Student: The target is a histidine phosphatase family protein from a Saprospiraceae bacterium.

Target sequence: MREIYLIRHAKSSWEFTSIPDIDRPLNQRGLRDAKVMAKYLNKNGVKLDALVVSPAKRALMTASFFVDILAPEKFITDKKLYLADTDSIYNVLFGLDENWHSVGMIGHNPGFTMFANDFADKLIDNVPTTGIVHLSSSAASWAEVDTSNTKLMHFWTPKKILR

Starting binder: QELSKTERKVIMRKKINNELAKLAKILAEAGISSEESLKIFRKNGKKYSKLWKSIFGDDDDDDDGDDNYGYLDVFAYYLKRL

Predicted complex (target, then binder):
Amino acid sequence: MREIYLIRHAKSSWEFTSIPDIDRPLNQRGLRDAKVMAKYLNKNGVKLDALVVSPAKRALMTASFFVDILAPEKFITDKKLYLADTDSIYNVLFGLDENWHSVGMIGHNPGFTMFANDFADKLIDNVPTTGIVHLSSSAASWAEVDTSNTKLMHFWTPKKILR
Amino acid sequence: QELSKTERKVIMRKKINNELAKLAKILAEAGISSEESLKIFRKNGKKYSKLWKSIFGDDDDDDDGDDNYGYLDVFAYYLKRL
């Protein structure tokens, strides 16, 4: 089985109105939630062969908690994940190393919500910041992942975990 | 056939996203850069966040106001494609 963890970046700051969008950092809640969600995956025994991350500062800052806590074997940035549409998300997925079987991807809405809904039995209105969508695929290769062989297994959010 | 609460939210979100896409196109046609367009929307972010919360109110992380800035990610998404 091939495991995919779609992670929307944590909550970002809007204090800095003059900086480019790609440079926006996390806010304090984003820092808290990123740590909480990385710890949650670790507590549930999630192991990542790779973490593939949008180059946006908010995504990289989110990723640092997952790197620190989960210690994925590989960490790479991929500019195709920056504000990606569903086609770009598939293109990243199709190019993954075939030796990887469990991969985290850190990116953005609306693309992550739209992509997750390809595999959801019940429609997801919105993947919130630091929300994690777990997909499991029986595909023989990353390039063969599609709706016929892939199922949404879990949808985890900071709010539901912190209750 | 009657739509569920979630299906109505998905439909409404799609409609709003379409209007954001139209606005992004209009601003680009007016010669306003993508970053300047985002700066304008950031300056009014709290007002728009409050409006979005009133529409979508059951967001899982809406208890501090920052979640309703999700429309800005949608707006940036459409600006990038121009």
């Amino acid at each position: 089985m091939r495991e995919i963890y779609l992670i929307r970046h944590a909550k970002s700051s809007w204090e800095f109105t003059s900086i480019p969008d790609i440079d926006r950092p996390l806010n304090q809640r984003g820092l808290r939630d990123a740590k909480v969600m990385a710890k949650y995956l670790n507590k549930n025994g999630v192991k990542l062969d790779a973490l593939v991350v949008s180059p946006a500062k908010r995504a990289l800052m989110t990723a640092s908690f997952f790197v620190d806590i989960l210690a994925p074997e590989k960490f790479i940035t991929d500019k195709k994940l920056y504000l990606a549409d569903t086609d770009s998300i598939y293109n990243v997925l199709f190019g993954l190393d075939e030796n990887w079987h469990s991969v985290g991807m850190i990116g953005h809405n609306p693309g992550f919500t739209m992509f997750a809904n390809d595999f959801a039995d019940k429609l997801i209105d919105n993947v919130p910041t630091t929300g994690i969508v777990h997909l499991s695929s029986s595909a023989a290769s990353w390039a063969e992942v599609d709706t016929s062989n892939t199922k949404l297994m879990h949808f985890w959010t900071p709010k539901k975990i912190l209750r | 056939q009657e739509l569920s609460k979630t299906e109505r939210k998905v439909i409404m979100r799609k409609k709003i996203n379409n209007e954001l896409a139209k606005l992004a196109k209009i601003l680009a046609e007016a010669g306003i850069s993508s970053e300047e367009s985002l700066k304008i929307f950031r300056k009014n972010g709290k007002k728009y966040s409050k409006l979005w919360k009133s529409i979508f109110g059951d967001d899982d992380d809406d208890d501090d106001g920052d979640d309703n800035y999700g429309y800005l990610d949608v707006f940036a998404y459409y600006l990038k494609r121009l």

Tutor: All structures and outcomes here are computed predictions, untested by experiment.

Student: The first step is E35L+D64W. Binder E35 touches target P20 and hydrogen-bonds to D21's backbone, while binder D64 forms a salt bridge with target K11. With only these changes, would predicted binding stay the same?

Tutor: No, it would fall sharply, and the binder has no reliable placement. Two acids become hydrophobic, so lost polar pairing is a plausible cause.

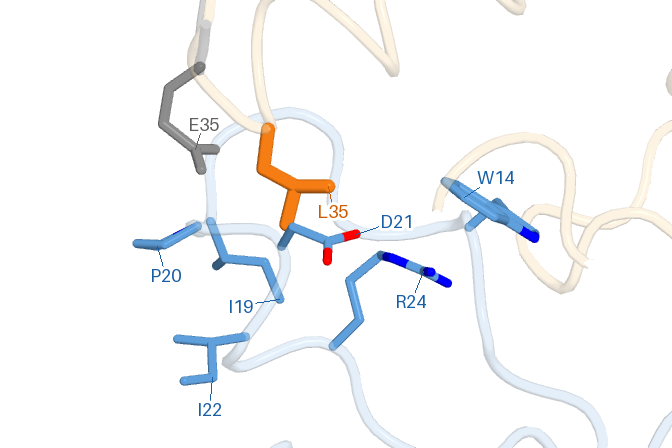
E35L laid onto the earlier pose near target P20 and D21, with the old side chain gray, the new one orange and target residues blue. The close-ups each come from a single predicted structure, whose polar contacts are dashed; the text counts only contacts that most of the models share.

Student: Binder R42 pairs with target D21 and contacts W14, T17 and I19. Binder Y77, in helix 4, rests on target A84, D85 and P110. Is R42Y+Y77P predicted to be weaker or stronger?

Tutor: Much weaker, again without a trustworthy pose. Tyrosine cannot supply the salt bridge, and proline probably disrupts the helix.

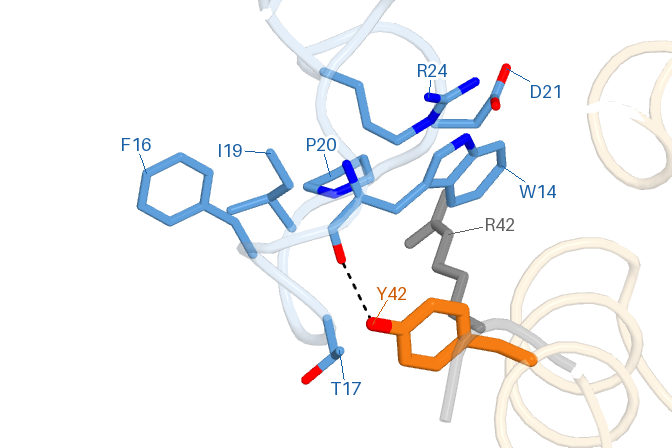
R42Y near target W14, T17 and D21.

Student: Is D73E+Y77F expected to bind worse? Y77 has those same contacts, and binder D73, also in helix 4, pairs with target R8, R24 and R58 and hydrogen-bonds to H9, but lies near acidic D21.

Tutor: No, better, and it becomes the best design so far. E73 gives up target R24 but escapes D21 and adds hydrogen bonds to H108 and N109's backbone. Its extra reach may suit this basic pocket. F77 keeps the same packing without a hydroxyl, though neither mutation is tested alone.

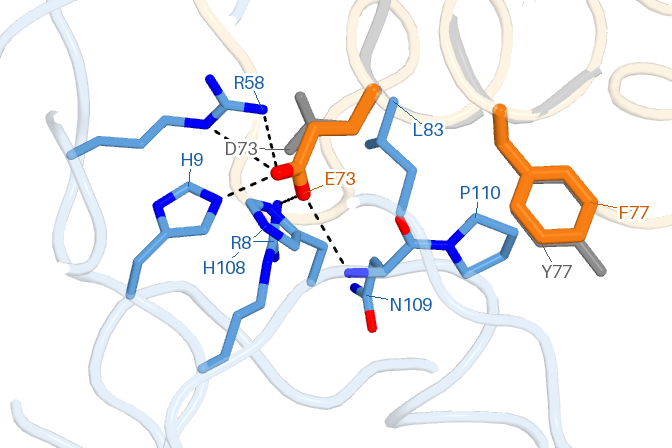
D73E+Y77F among target R8, H9, R58, H108 and P110.

Student: Neither binder S34, in helix 2, nor F75, in helix 4, steadily touches the target. Is S34M+F75L a predicted upgrade?

Tutor: Yes, a large one, and both carry forward. M34 grazes target D21, Y82 and L83, L75 makes no steady contact, and the pose shifts. So little new contact hardly explains the gain; perhaps the helices settle together differently.

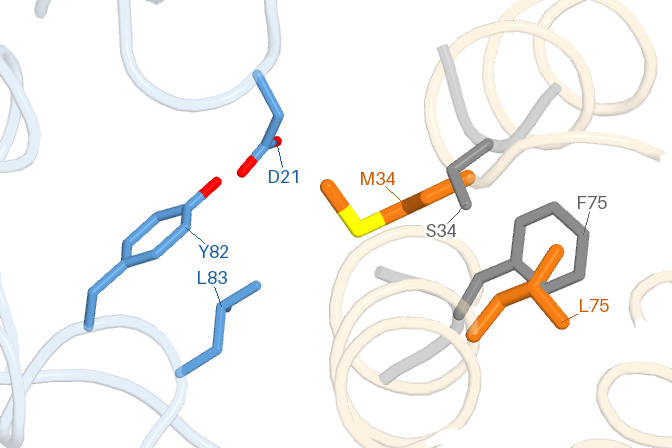
S34M+F75L with target D21, Y82 and L83.

Student: Binder E2 has no steady partner. Binder R81, in helix 4, hydrogen-bonds to target L83's backbone and forms a salt bridge with D85. Does E2K+R81Q undermine predicted binding?

Tutor: No, it keeps pace, but is not adopted. K2 remains unengaged. Q81 retains the backbone bond and packing against D85, suggesting the salt bridge is dispensable.

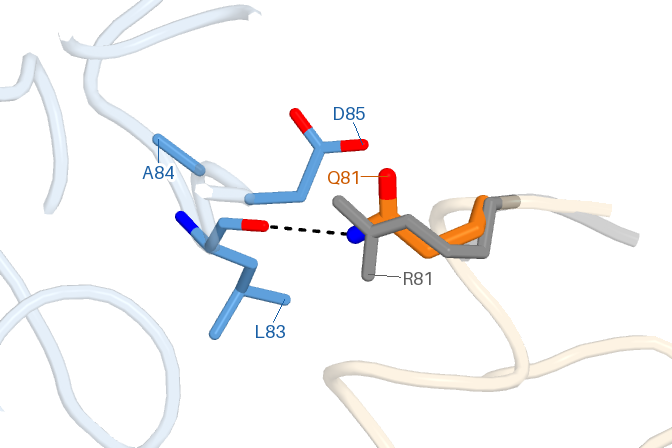
R81Q beside target L83, A84 and D85.

Student: Binder loop residue D60 hydrogen-bonds to target N126, and R81 still holds L83 and D85. With D60E+R81Q, would predicted binding stay the same?

Tutor: Yes, about the same, so neither is kept. Q81 behaves as before, while E60 exchanges target N126 for R29, P128, T157 and K159. New contacts in a probably flexible loop need not add strength.

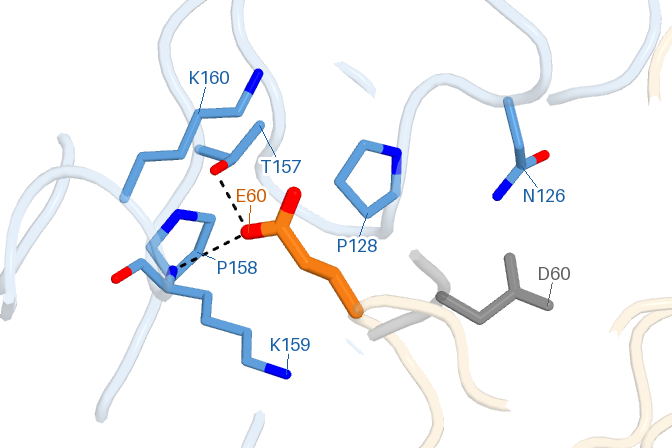
D60E near target N126, P128, T157 and K159.

Student: Binder F56, in helix 3, only brushes target D125. Pairing it with the same R81 mutation, is F56R+R81Q predicted to be weaker or stronger?

Tutor: Weaker. R56 gains a salt bridge with target D125, but the pose shifts. Since R81Q is tolerated in two other pairs, F56R is the likelier cause, perhaps because the ring supports the binder's fold.

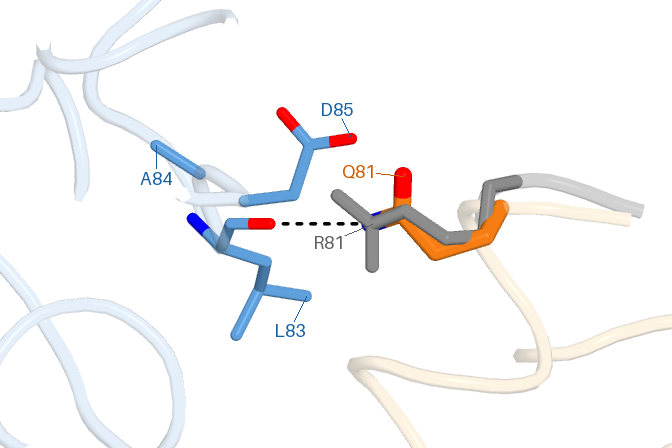
R81Q with target L83, A84 and D85.

Student: Binder L38, in helix 2, lies against target D21. Binder loop residue D66 touches target K11 and pairs with R29. Is L38Y+D66N expected to bind worse?

Tutor: Yes, far worse. Y38 adds target W14 and a hydrogen bond to D21, but N66 loses its partners, and nearby backbone bonds to K11 and R29 disappear. The loop may need that charge, or tyrosine may crowd the interface.

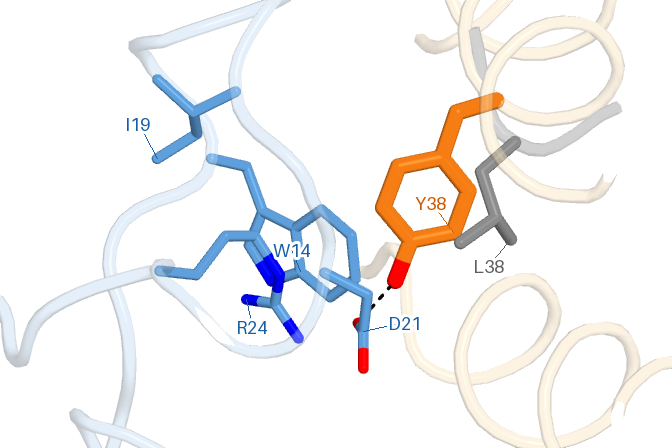
L38Y near target W14 and D21.

Student: Binder E35 contacts target P20 and D21, and A76, in helix 4, skims target L83. Is E35L+A76L a predicted upgrade?

Tutor: No, a downgrade. L35 moves to target S18 and I19, losing the bond to D21's backbone. L76 reaches W14 and D21, while binder F77 leaves A84. Both the lost bond and the added bulk could matter.

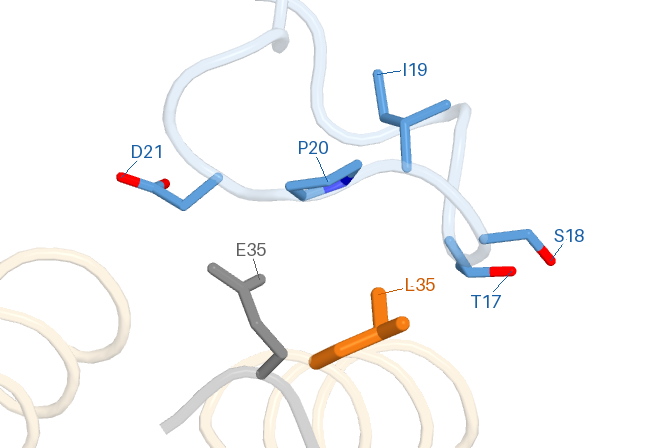
E35L beside target S18, I19, P20 and D21.

Student: In helix 4, binder L72 rests on target W14, and K80 on Y82 and L83. Does L72E+K80Q undermine predicted binding?

Tutor: Yes, severely. E72 loses W14 and sits near target D21, Q80 keeps only L83, and the pose shifts. Replacing hydrophobic packing with repulsion between acids is a likely contributor.

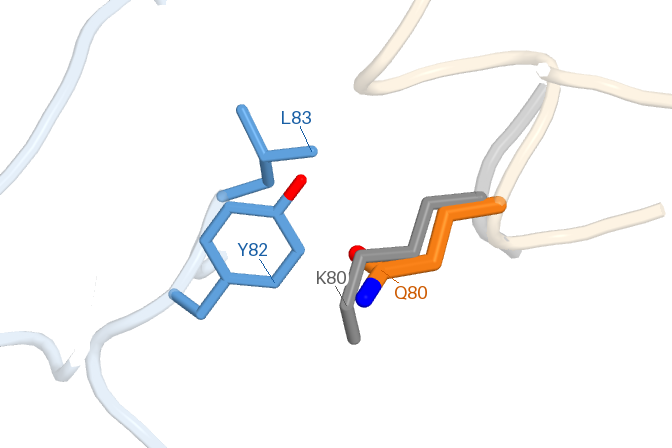
K80Q next to target Y82 and L83.

Student: Binder loop residue D58 just reaches target K159, and D60 bonds to N126. With D58P+D60E, would predicted binding stay the same?

Tutor: Yes, roughly, and the best design so far stands. P58 has no steady contact, and E60 again finds target R29, P128, T157 and K159. This stretch of loop seems tolerant.

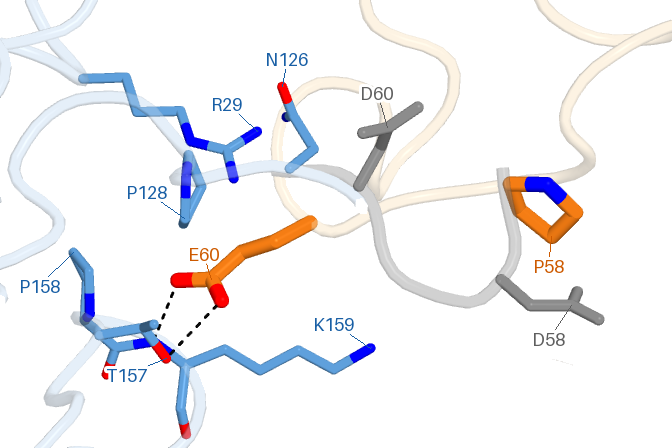
D58P+D60E near target R29, P128, T157 and K159.

Student: Binder loop residue Y69 leans on target W14, and R81 holds L83 and D85. Is Y69V+R81W predicted to be weaker or stronger?

Tutor: Much weaker. V69 still touches W14, and W81 keeps the backbone bond and adds target A84. The D85 salt bridge goes, but glutamine loses that harmlessly. Valine's smaller surface or tryptophan's bulk may instead unsettle the fit, as binder loop contacts with target K11 and R29 also drop away.

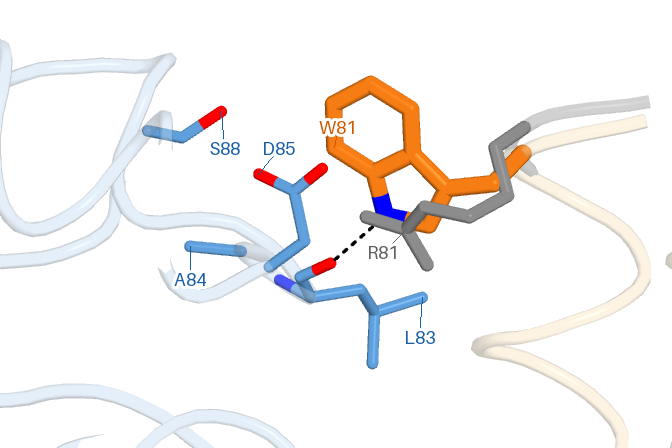
R81W near target L83, A84 and D85.

Student: In helix 1, binder R13 touches target N126 and holds D125 by a salt bridge and a backbone bond. Binder N17 has no steady contact. Is R13F+N17H expected to bind worse?

Tutor: No, about equally, and it is not adopted. F13 keeps only N126, H17 meets target P110, and binder K9 takes over the D125 salt bridge, which may compensate.

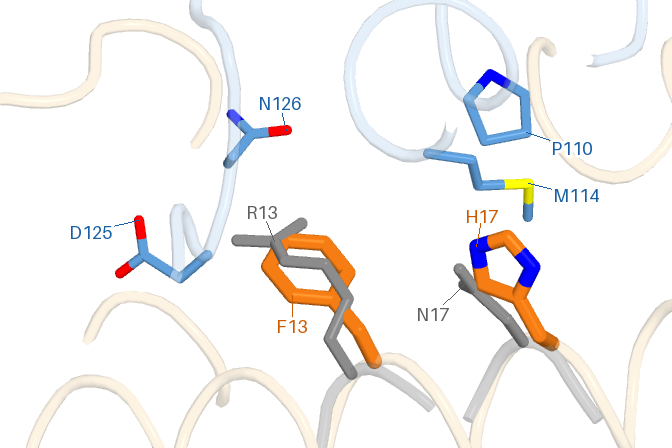
R13F+N17H near target P110, D125 and N126.

Student: Binder T6, in helix 1, lightly touches target L123 and D125, and A76 skims L83. Is T6R+A76L a predicted upgrade?

Tutor: No, a downgrade. R6 approaches target K122, another positive charge, and L76 presses on D21. Repulsion may hurt, and both variants with L76 lose ground, though it is never tested alone.

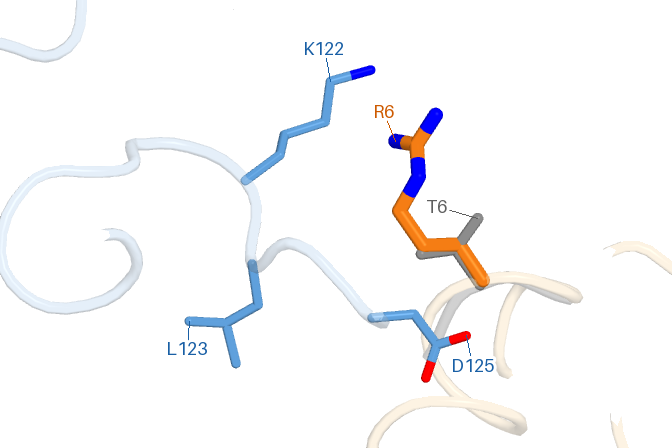
T6R near target K122, L123 and D125.

Student: Binder E35 contacts target P20 and D21, while R81 holds L83 and D85. Does E35D+R81Y undermine predicted binding?

Tutor: Yes, it does. The shorter D35 keeps the backbone bond but loses packing against D21. Y81 gives up the salt bridge, yet adds target A84 and hydrogen bonds to S88 and D85's backbone. The contacts do not clearly explain the decline.

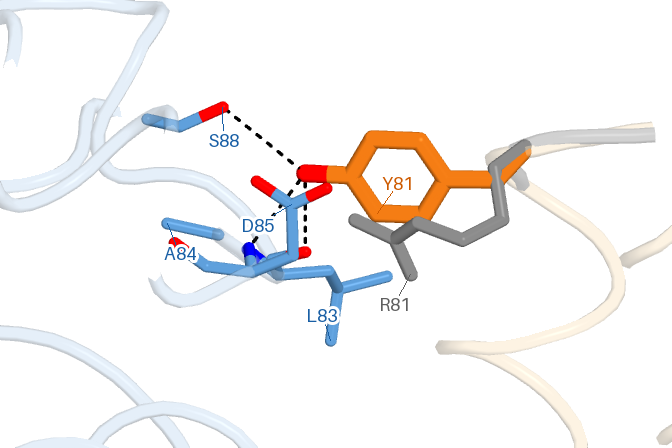
R81Y beside target L83, D85 and S88.

Student: Which design comes out best overall?

Tutor: The one with S34M+D73E+F75L+Y77F, predicted to bind far better than the start, with a confidently modelled interface.

Final binder: QELSKTERKVIMRKKINNELAKLAKILAEAGISMEESLKIFRKNGKKYSKLWKSIFGDDDDDDDGDDNYGYLEVLAFYLKRL

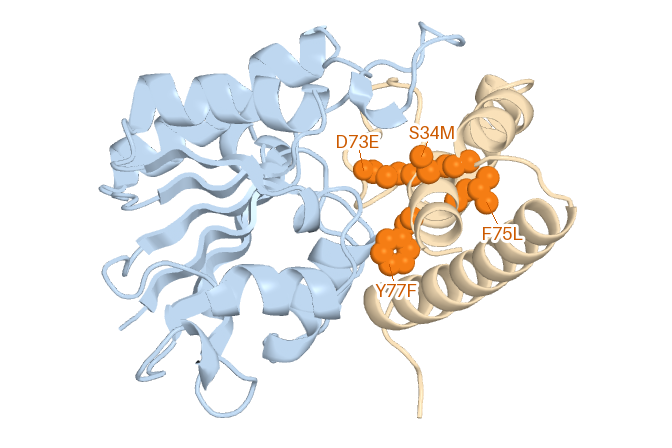
The final complex, with the target pale blue, the binder pale orange and side chains that differ from the start as orange spheres.

Student: What does this target want from a binder?

Tutor: The predictions favor glutamate at binder position 73, reaching target R8 and H9, and phenylalanine at 77 over A84, D85 and P110. They also favor M34 with L75, despite little direct contact. These gains come in pairs, so individual credit is uncertain.

Around that center, the favored binder covers target W14 with R42, Y69 and L72, meets D21 with E35 and L38, and offers acidic D66 to K11 and R29. K80 lies on target Y82 and L83, and position 81 bonds to L83's backbone, with either arginine or glutamine serving. Helix 1 contacts target L123 and D125, though R13 appears replaceable, as do loop residues D58 and D60.

The predictions suggest avoiding proline within helix 4, like charges beside target D21 or K122, arginine in place of F56, and bulkier side chains at 38, 76 or 81. Extra contacts alone are a poor guide, since several variants that gain them are predicted to bind worse.